Client: The target is an HMA domain-containing protein from Clostridium: MKAVLKVCDMVTYKDVSNIRNAISNNEGVLACQIRPENKEVEIVYDTYFIDIDDIVASIEDKGYTVI

The starting binder is a nanobody, numbered sequentially along its chain: EVQLLESGGGEVQPGGSLRLSCAASGFTLSDHSMSWYRQAPGKQREWVSTIRADGGTRYAESVKGRFTISRDNAKNTLYLQMSSLRAEDTAVYYCAASFLYPIPGVPNEARLTKYWGQGTLVTVKP

Co-folded model of the target and the binder:
Amino acid sequence: MKAVLKVCDMVTYKDVSNIRNAISNNEGVLACQIRPENKEVEIVYDTYFIDIDDIVASIEDKGYTVI
Amino acid sequence: EVQLLESGGGEVQPGGSLRLSCAASGFTLSDHSMSWYRQAPGKQREWVSTIRADGGTRYAESVKGRFTISRDNAKNTLYLQMSSLRAEDTAVYYCAASFLYPIPGVPNEARLTKYWGQGTLVTVKP
Repeated sequence: MKAVLKVCDMVTYKDVSNIRNAISNNEGVLACQIRPENKEVEIVYDTYFIDIDDIVASIEDKGYTVI
Repeated sequence: EVQLLESGGGEVQPGGSLRLSCAASGFTLSDHSMSWYRQAPGKQREWVSTIRADGGTRYAESVKGRFTISRDNAKNTLYLQMSSLRAEDTAVYYCAASFLYPIPGVPNEARLTKYWGQGTLVTVKP
């Protein structure tokens, strides 16, 4: 499953790194590509291991809002 | 049409309790991930809690043990029970519903879209 998320308060490359790390720490994430110019995060994940909502919660625990 | 309407905000003393409600219409609430967010004056909106369609719950560290998210499927309503309130909990509280929309012509790919209510103000007076 591939999901596209929007994170408008991702501004700096430090924000990109923080968000990538938060996503990667979830079991079941297969790939992550961040497009900071569009404020978009693309995630390939295995629905047997994880729901997109768990990934969103991991991002938001770091102080970012998925909209 | 997807609509979310928060209620239950008000003024409360430190250590007090409030129960927020979010009435949903235009969709079945229990089919979606439902969340609470809050925004204090001059701050960014922050995530508070989520209940997944399967009933699993998660909480921000700052509210664990004090807030409980729940839902009543018969009333199509999301709740946030807040206890042990502190001054730093003062904010406008928003509920949100997460929808995954398939991208036309692209198998196994979707865009996550959130629908937001208008918010309800919670004030914890010193």

Where does it sit?

Consultant: Its CDR3 loop pairs backbone to backbone with the target strand at K2 and V4. CDR1 and CDR2 meet an acidic target helix around D53 and D54, while framework residues reach target E60 and T65. All structures and outcomes here are computed, and none is confirmed by experiment.

Client: The best design so far serves as the reference. What about R52K in CDR2? The arginine touches target D51 and D53 and forms a salt bridge with D54.

Consultant: Predicted binding is stronger, and this becomes the reference. Lysine keeps those contacts and adds a salt bridge to target D51, so its charge is probably better placed among the aspartates.

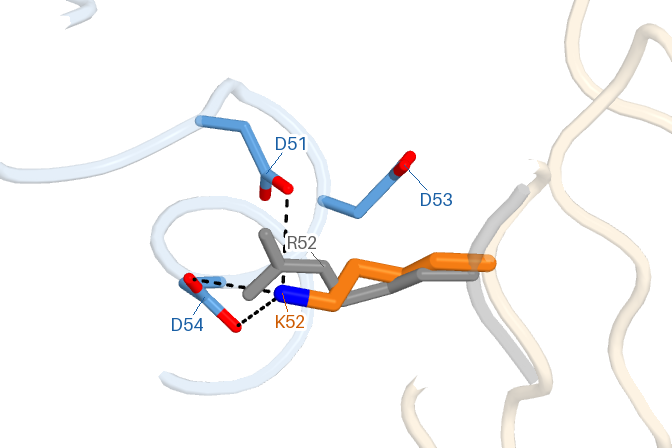
R52K beside target D51, D53 and D54, with the old side chain gray, the new one orange and target residues blue. The close-ups each come from a single predicted structure, whose polar contacts are dashed; some don't hold up in repeat predictions, and the text doesn't count them.

Client: And E109H in CDR3, where the glutamate lies against target K2?

Consultant: The modelled interaction is about the same, so the reference stays. Histidine touches target V4 as well as K2, apparently to little effect.

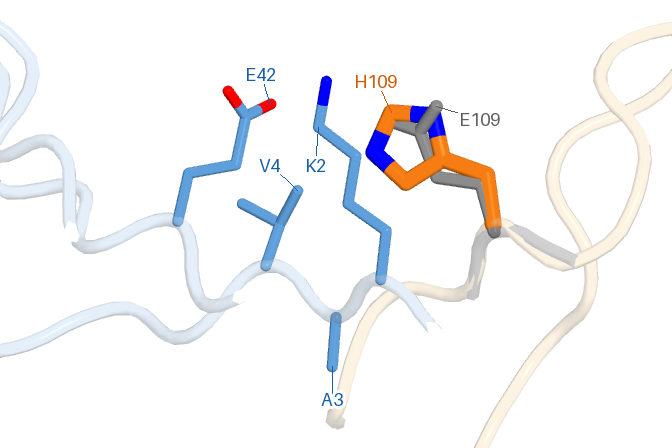
E109H near target K2, A3, V4 and E42.

Client: S33N changes a CDR1 serine that hydrogen-bonds to target D53.

Consultant: Predicted binding is far weaker, with no reliable placement of the binder. Asparagine may be too long to make that bond in the same space.

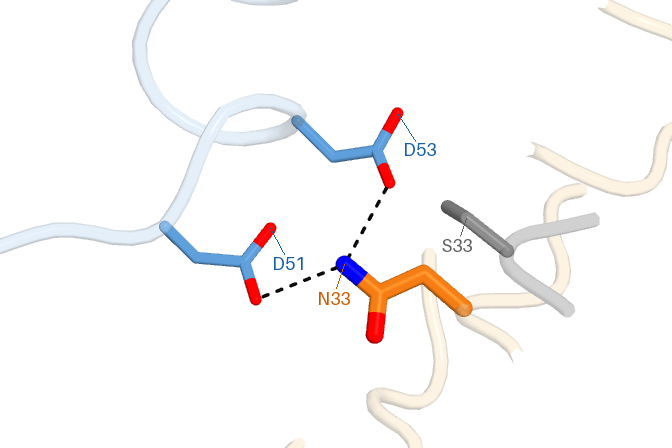
S33N with target D51 and D53.

Client: What about N108V/A110L/R111D in CDR3? The backbones of N108 and A110 bond to the target strand, while R111 touches target V4 and pairs with E40.

Consultant: The modelled interaction gets much weaker, and the pose is uncertain. Aspartate could repel target E40, or leucine could crowd the strand, but the edits' effects cannot be separated.

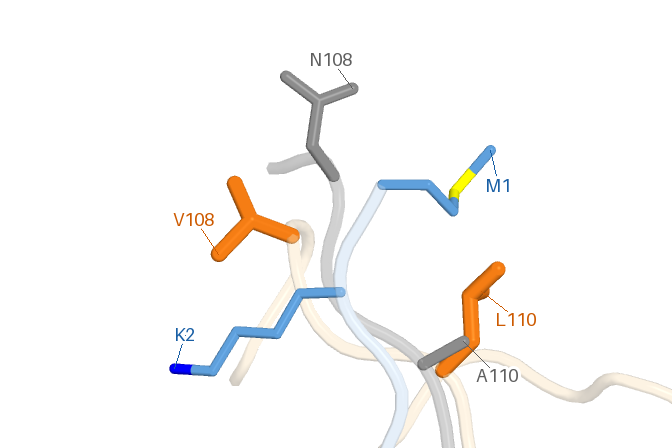
A110L and N108V near target M1 and K2.

Client: R58S replaces a CDR2 arginine that rests on target A57 and holds D54 by a salt bridge and a bond to its backbone.

Consultant: Predicted binding hardly changes, and the edit is not kept. Serine makes no lasting contact, while binder S33 settles against target D53. The arginine seems dispensable in this pose.

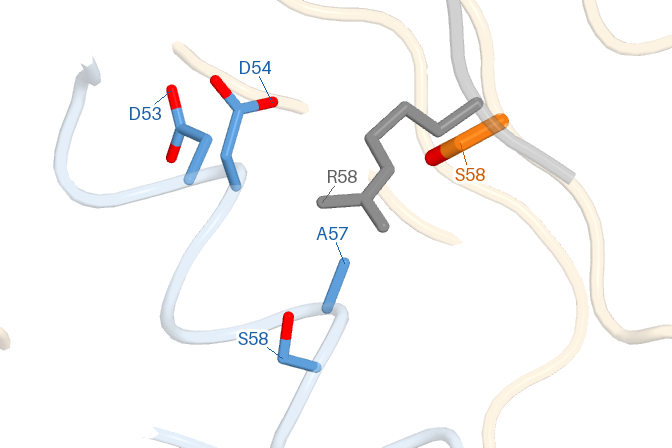
Binder R58S opposite target D53, D54, A57 and S58.

Client: In CDR3, L100 sits against target I52. What does L100R do?

Consultant: It makes the modelled interaction far weaker and leaves no trustworthy pose. Burying a charge beside isoleucine is probably costly.

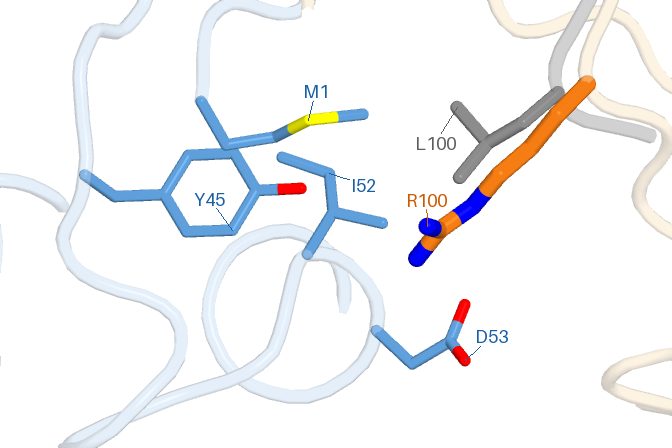
L100R among target M1, Y45, I52 and D53.

Client: And L100F, at that same contact with target I52?

Consultant: Again predicted binding is much weaker, and the placement is unclear. Phenylalanine is hydrophobic too, so leucine's size and shape likely matter.

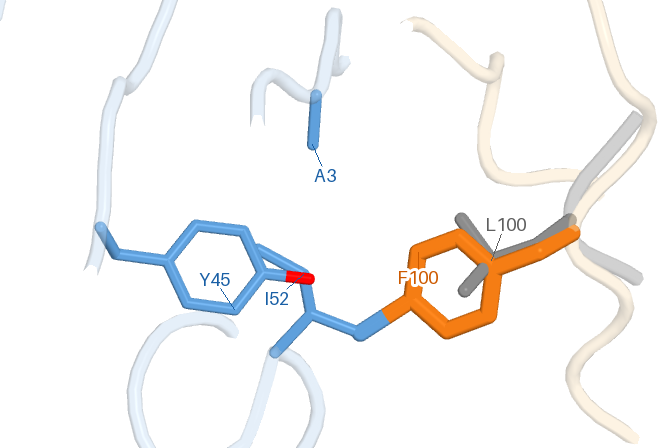
L100F with target A3, Y45 and I52.

Client: Next is Y101I/E109H/K114F in CDR3. Y101 has no stable contact, and E109 touches target K2. K114 pairs with target E60, bonds to the V66 backbone and lies against V66 and I67.

Consultant: The modelled interaction gets much stronger, and all three edits enter the reference. I101 makes no lasting contact, H109 touches target K2, and F114 lies on target V66 and I67 without lysine's polar bonds. The framework also shifts: binder Y37 leaves target E60 for the V66 backbone, and binder W47 replaces R45 in bonding to target T65. An aromatic ring may suit that hydrophobic patch, though this design isolates no single edit.

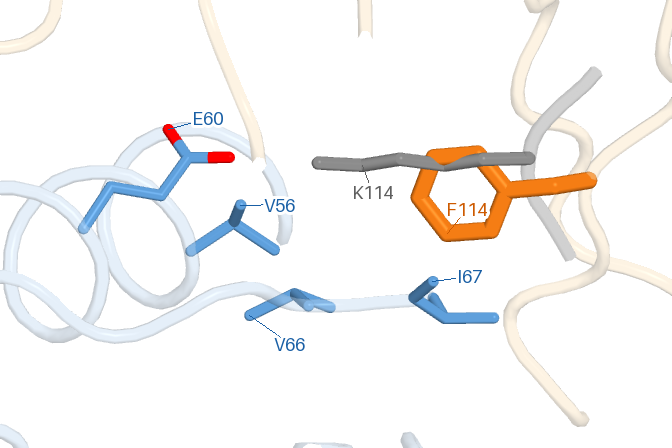
K114F beside target V56, E60, V66 and I67.

Client: Binder R58 now rests on target A57, bonds to its backbone and forms salt bridges with E60 and D61. How does R58N fare?

Consultant: Predicted binding is far weaker. Asparagine offers only a hydrogen bond to target D61. Unlike the earlier pose, this one appears to depend on a long, positive side chain here.

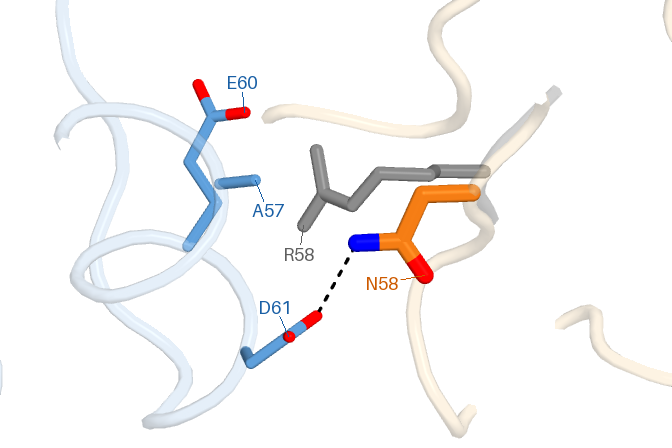
R58N facing target A57, E60 and D61.

Client: What about N108D/A110Y/L112D? All three old residues make backbone bonds to the target strand. N108 also touches target M1, and L112 touches target L5 and I52.

Consultant: The modelled interaction gets much weaker, and no dependable pose emerges. Aspartate at 112 would put a charge against hydrophobic residues, and tyrosine may not fit at 110, but any of the edits could contribute.

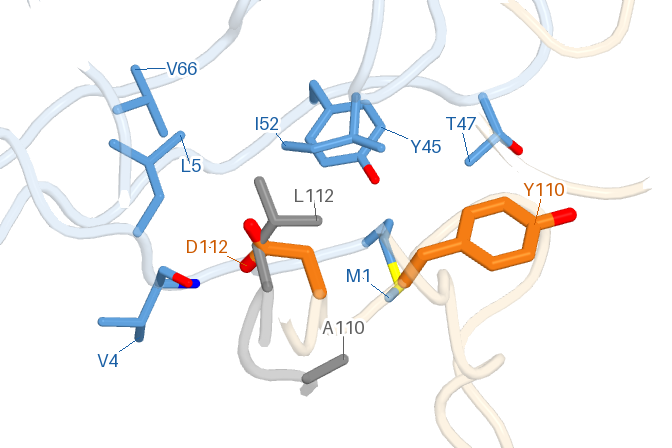
L112D and A110Y laid onto the reference pose, with target M1, V4, L5, Y45, T47, I52 and V66.

Client: V106S changes a CDR3 valine that has no regular contact with the target.

Consultant: Predicted binding is stronger, making this the reference. Serine has no steady contact either, but binder H109 gains a hydrogen bond to target E42. The effect may be indirect, through the loop's shape.

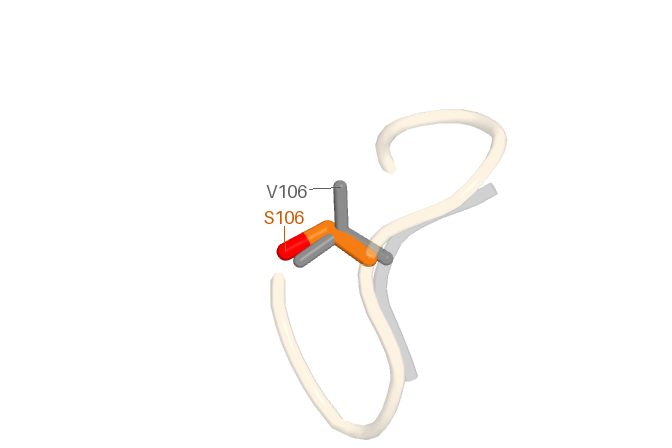
V106S, with no target residue close enough to draw.

Client: And R111Y, where the arginine lies on target V4 and pairs with E40?

Consultant: The modelled interaction gets far weaker. Tyrosine still touches target V4, which points to the lost salt bridge as a cause.

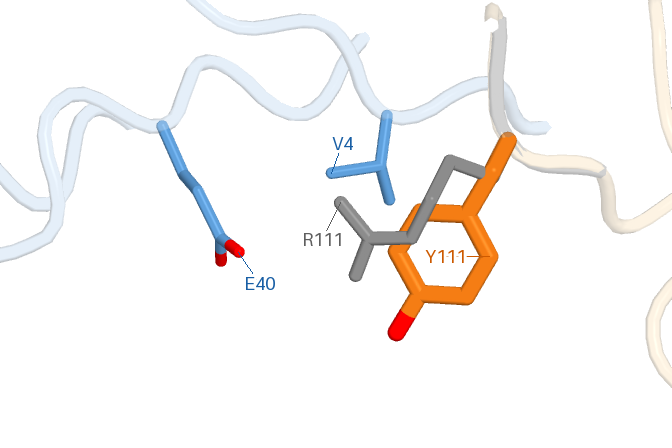
R111Y with target V4 and E40.

Client: A110I changes the alanine whose backbone bonds to target K2 and V4.

Consultant: Predicted binding is much weaker, and the binder cannot be placed with confidence. A bulky, branched side chain probably keeps the strands from closing together.

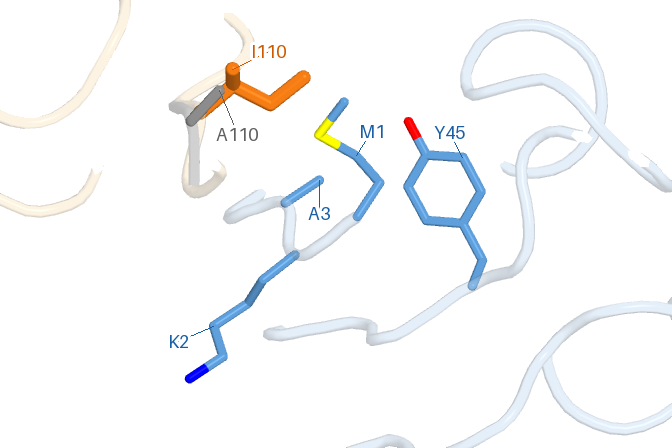
A110I near target M1, K2, A3 and Y45.

Client: What about H109E? The histidine touches target K2 and now bonds to E42.

Consultant: The modelled interaction gets weaker. Glutamate gains a salt bridge to target K2 but loses the bond to E42, which it may repel. That could explain why histidine makes no difference in the earlier design, where the bond is absent.

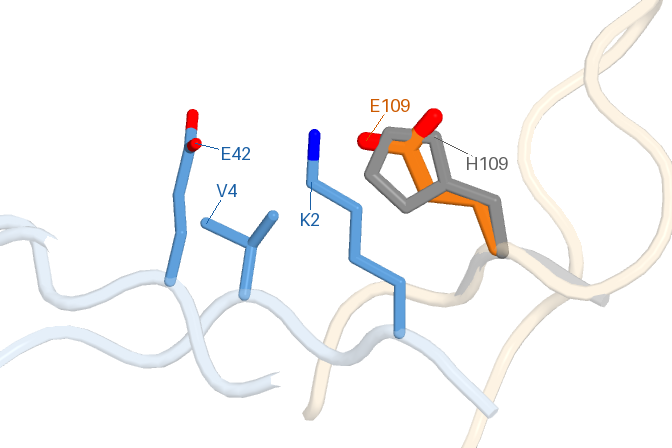
H109E beside target K2, V4 and E42.

Client: Next is T50K/R58W/L100W. T50 in CDR2 grazes target E60, R58 holds target A57, E60 and D61, and L100 touches target I52.

Consultant: Predicted binding is far weaker, with no credible pose. Losing arginine's charge and enlarging leucine are both plausible causes, and T50K cannot be judged separately.

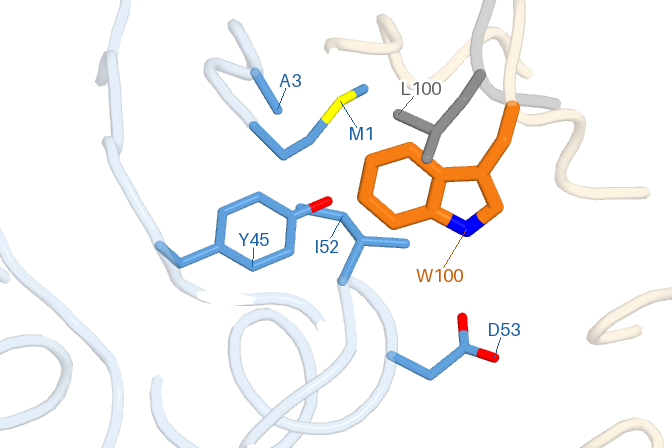
L100W laid onto the reference pose, with target M1, A3, Y45, I52 and D53.

Client: How about R111S, at the arginine that meets target V4 and E40?

Consultant: The modelled interaction gets weaker. Serine only brushes target V4 and, like tyrosine, lacks the salt bridge. Binder Q44 gains a bond to the target C8 backbone, but the contacts do not clearly explain why serine costs less than tyrosine.

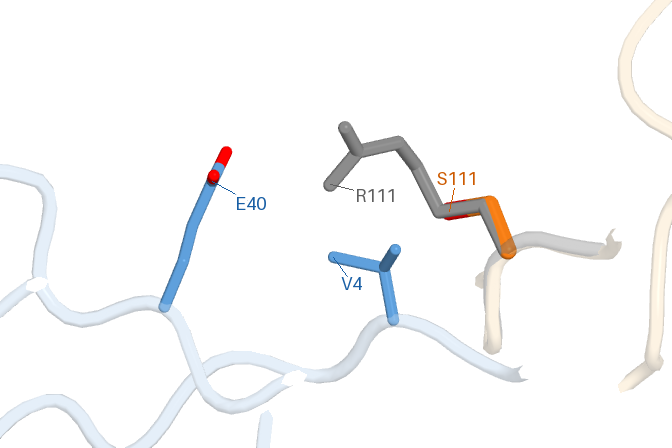
R111S with target V4 and E40.

Client: S98K changes a CDR3 serine with no persistent target contact.

Consultant: Predicted binding is weaker. Lysine just reaches target D53 and V56 and forms no salt bridge, so it may be partly buried without a charge partner.

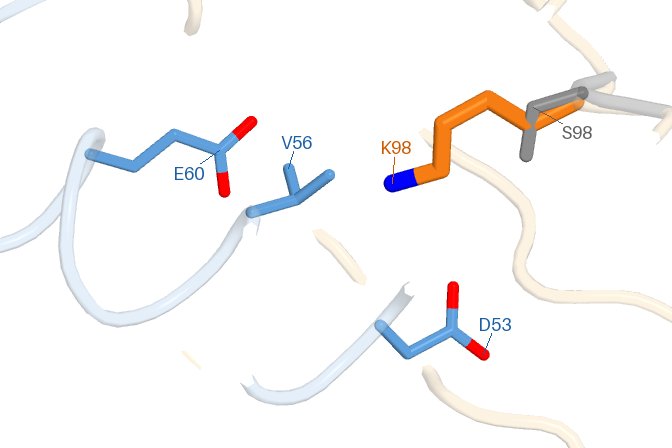
S98K near target D53, V56 and E60.

Client: And F114K, where the ring lies on target V66 and I67?

Consultant: The modelled interaction gets much weaker. Lysine regains its bonds to target E60 and the V66 backbone, while binder Y37 and R45 return to their earlier partners. This isolates position 114 and suggests that phenylalanine supports the shifted pose, which outweighs lysine's polar bonds.

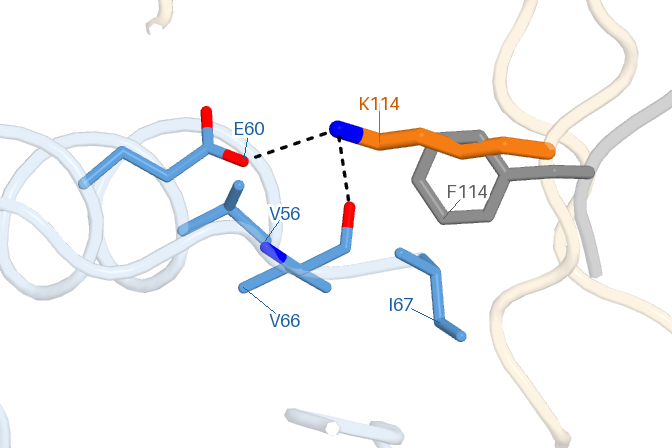
F114K beside target V56, E60, V66 and I67.

Client: What does R58V do, given the arginine's contacts with target A57, E60 and D61?

Consultant: Predicted binding is far weaker. Valine scarcely reaches target A57, the salt bridges vanish, and the framework slips back to its earlier contacts. Binder R58 and F114 may therefore stabilize the same arrangement.

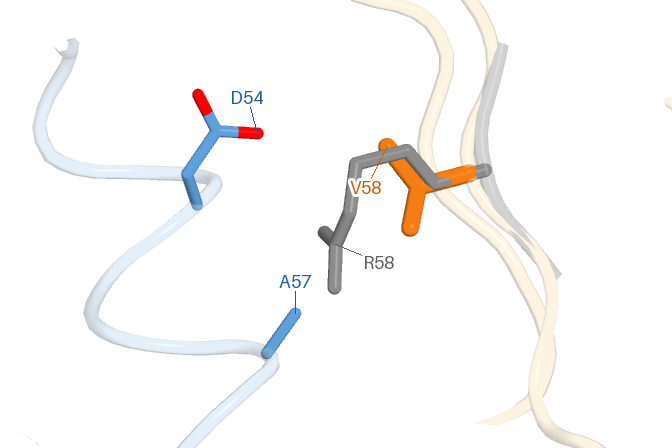
R58V near target D54 and A57, with the old binder laid onto the new pose.

Client: Which design is best overall?

Consultant: The one carrying R52K/Y101I/V106S/E109H/K114F: EVQLLESGGGEVQPGGSLRLSCAASGFTLSDHSMSWYRQAPGKQREWVSTIKADGGTRYAESVKGRFTISRDNAKNTLYLQMSSLRAEDTAVYYCAASFLIPIPGSPNHARLTFYWGQGTLVTVKP

Its predicted binding is much stronger than the start's, and its interface is modelled with confidence.

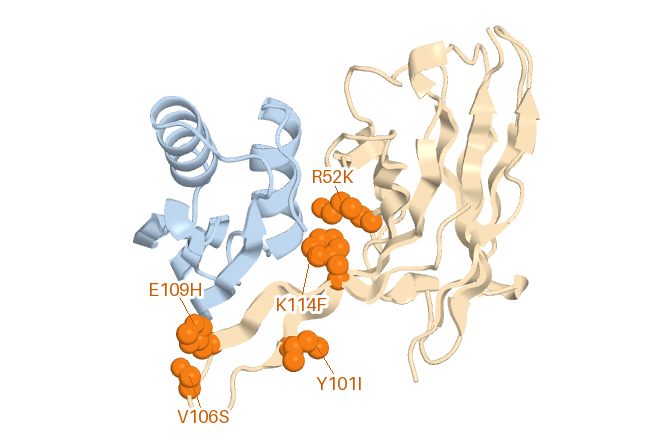
The final complex, with the target pale blue, the binder pale orange and side chains that differ from the start as orange spheres.

Client: So what does this target want from a binder?

Consultant: The predictions favor a CDR3 that pairs with target K2 and V4 through the backbones of binder positions 108, 110 and 112, with a small residue at 110. They favor hydrophobic contacts alongside it: leucine at 100 against target I52, and phenylalanine at 114 on target V66 and I67. Binder L112 also covers target L5 and I52, though it is never edited alone.

Around these, they favor partners for the target's acidic residues: binder K52 for D54, R58 for E60 and D61, and R111 for E40, with hydrogen bonds from binder S33 to D53 and H109 to E42. Serine is preferred to valine at 106, while the contribution of binder I101 is unresolved.

They disfavor larger side chains at binder positions 33, 100 and 110, and the loss of arginine at 111 or, in the final pose, at 58. Although the target is acidic, they also disfavor lysine at 98 or 114 and arginine at 100. Positive charge seems useful only where it reaches an acidic partner without disturbing the hydrophobic fit.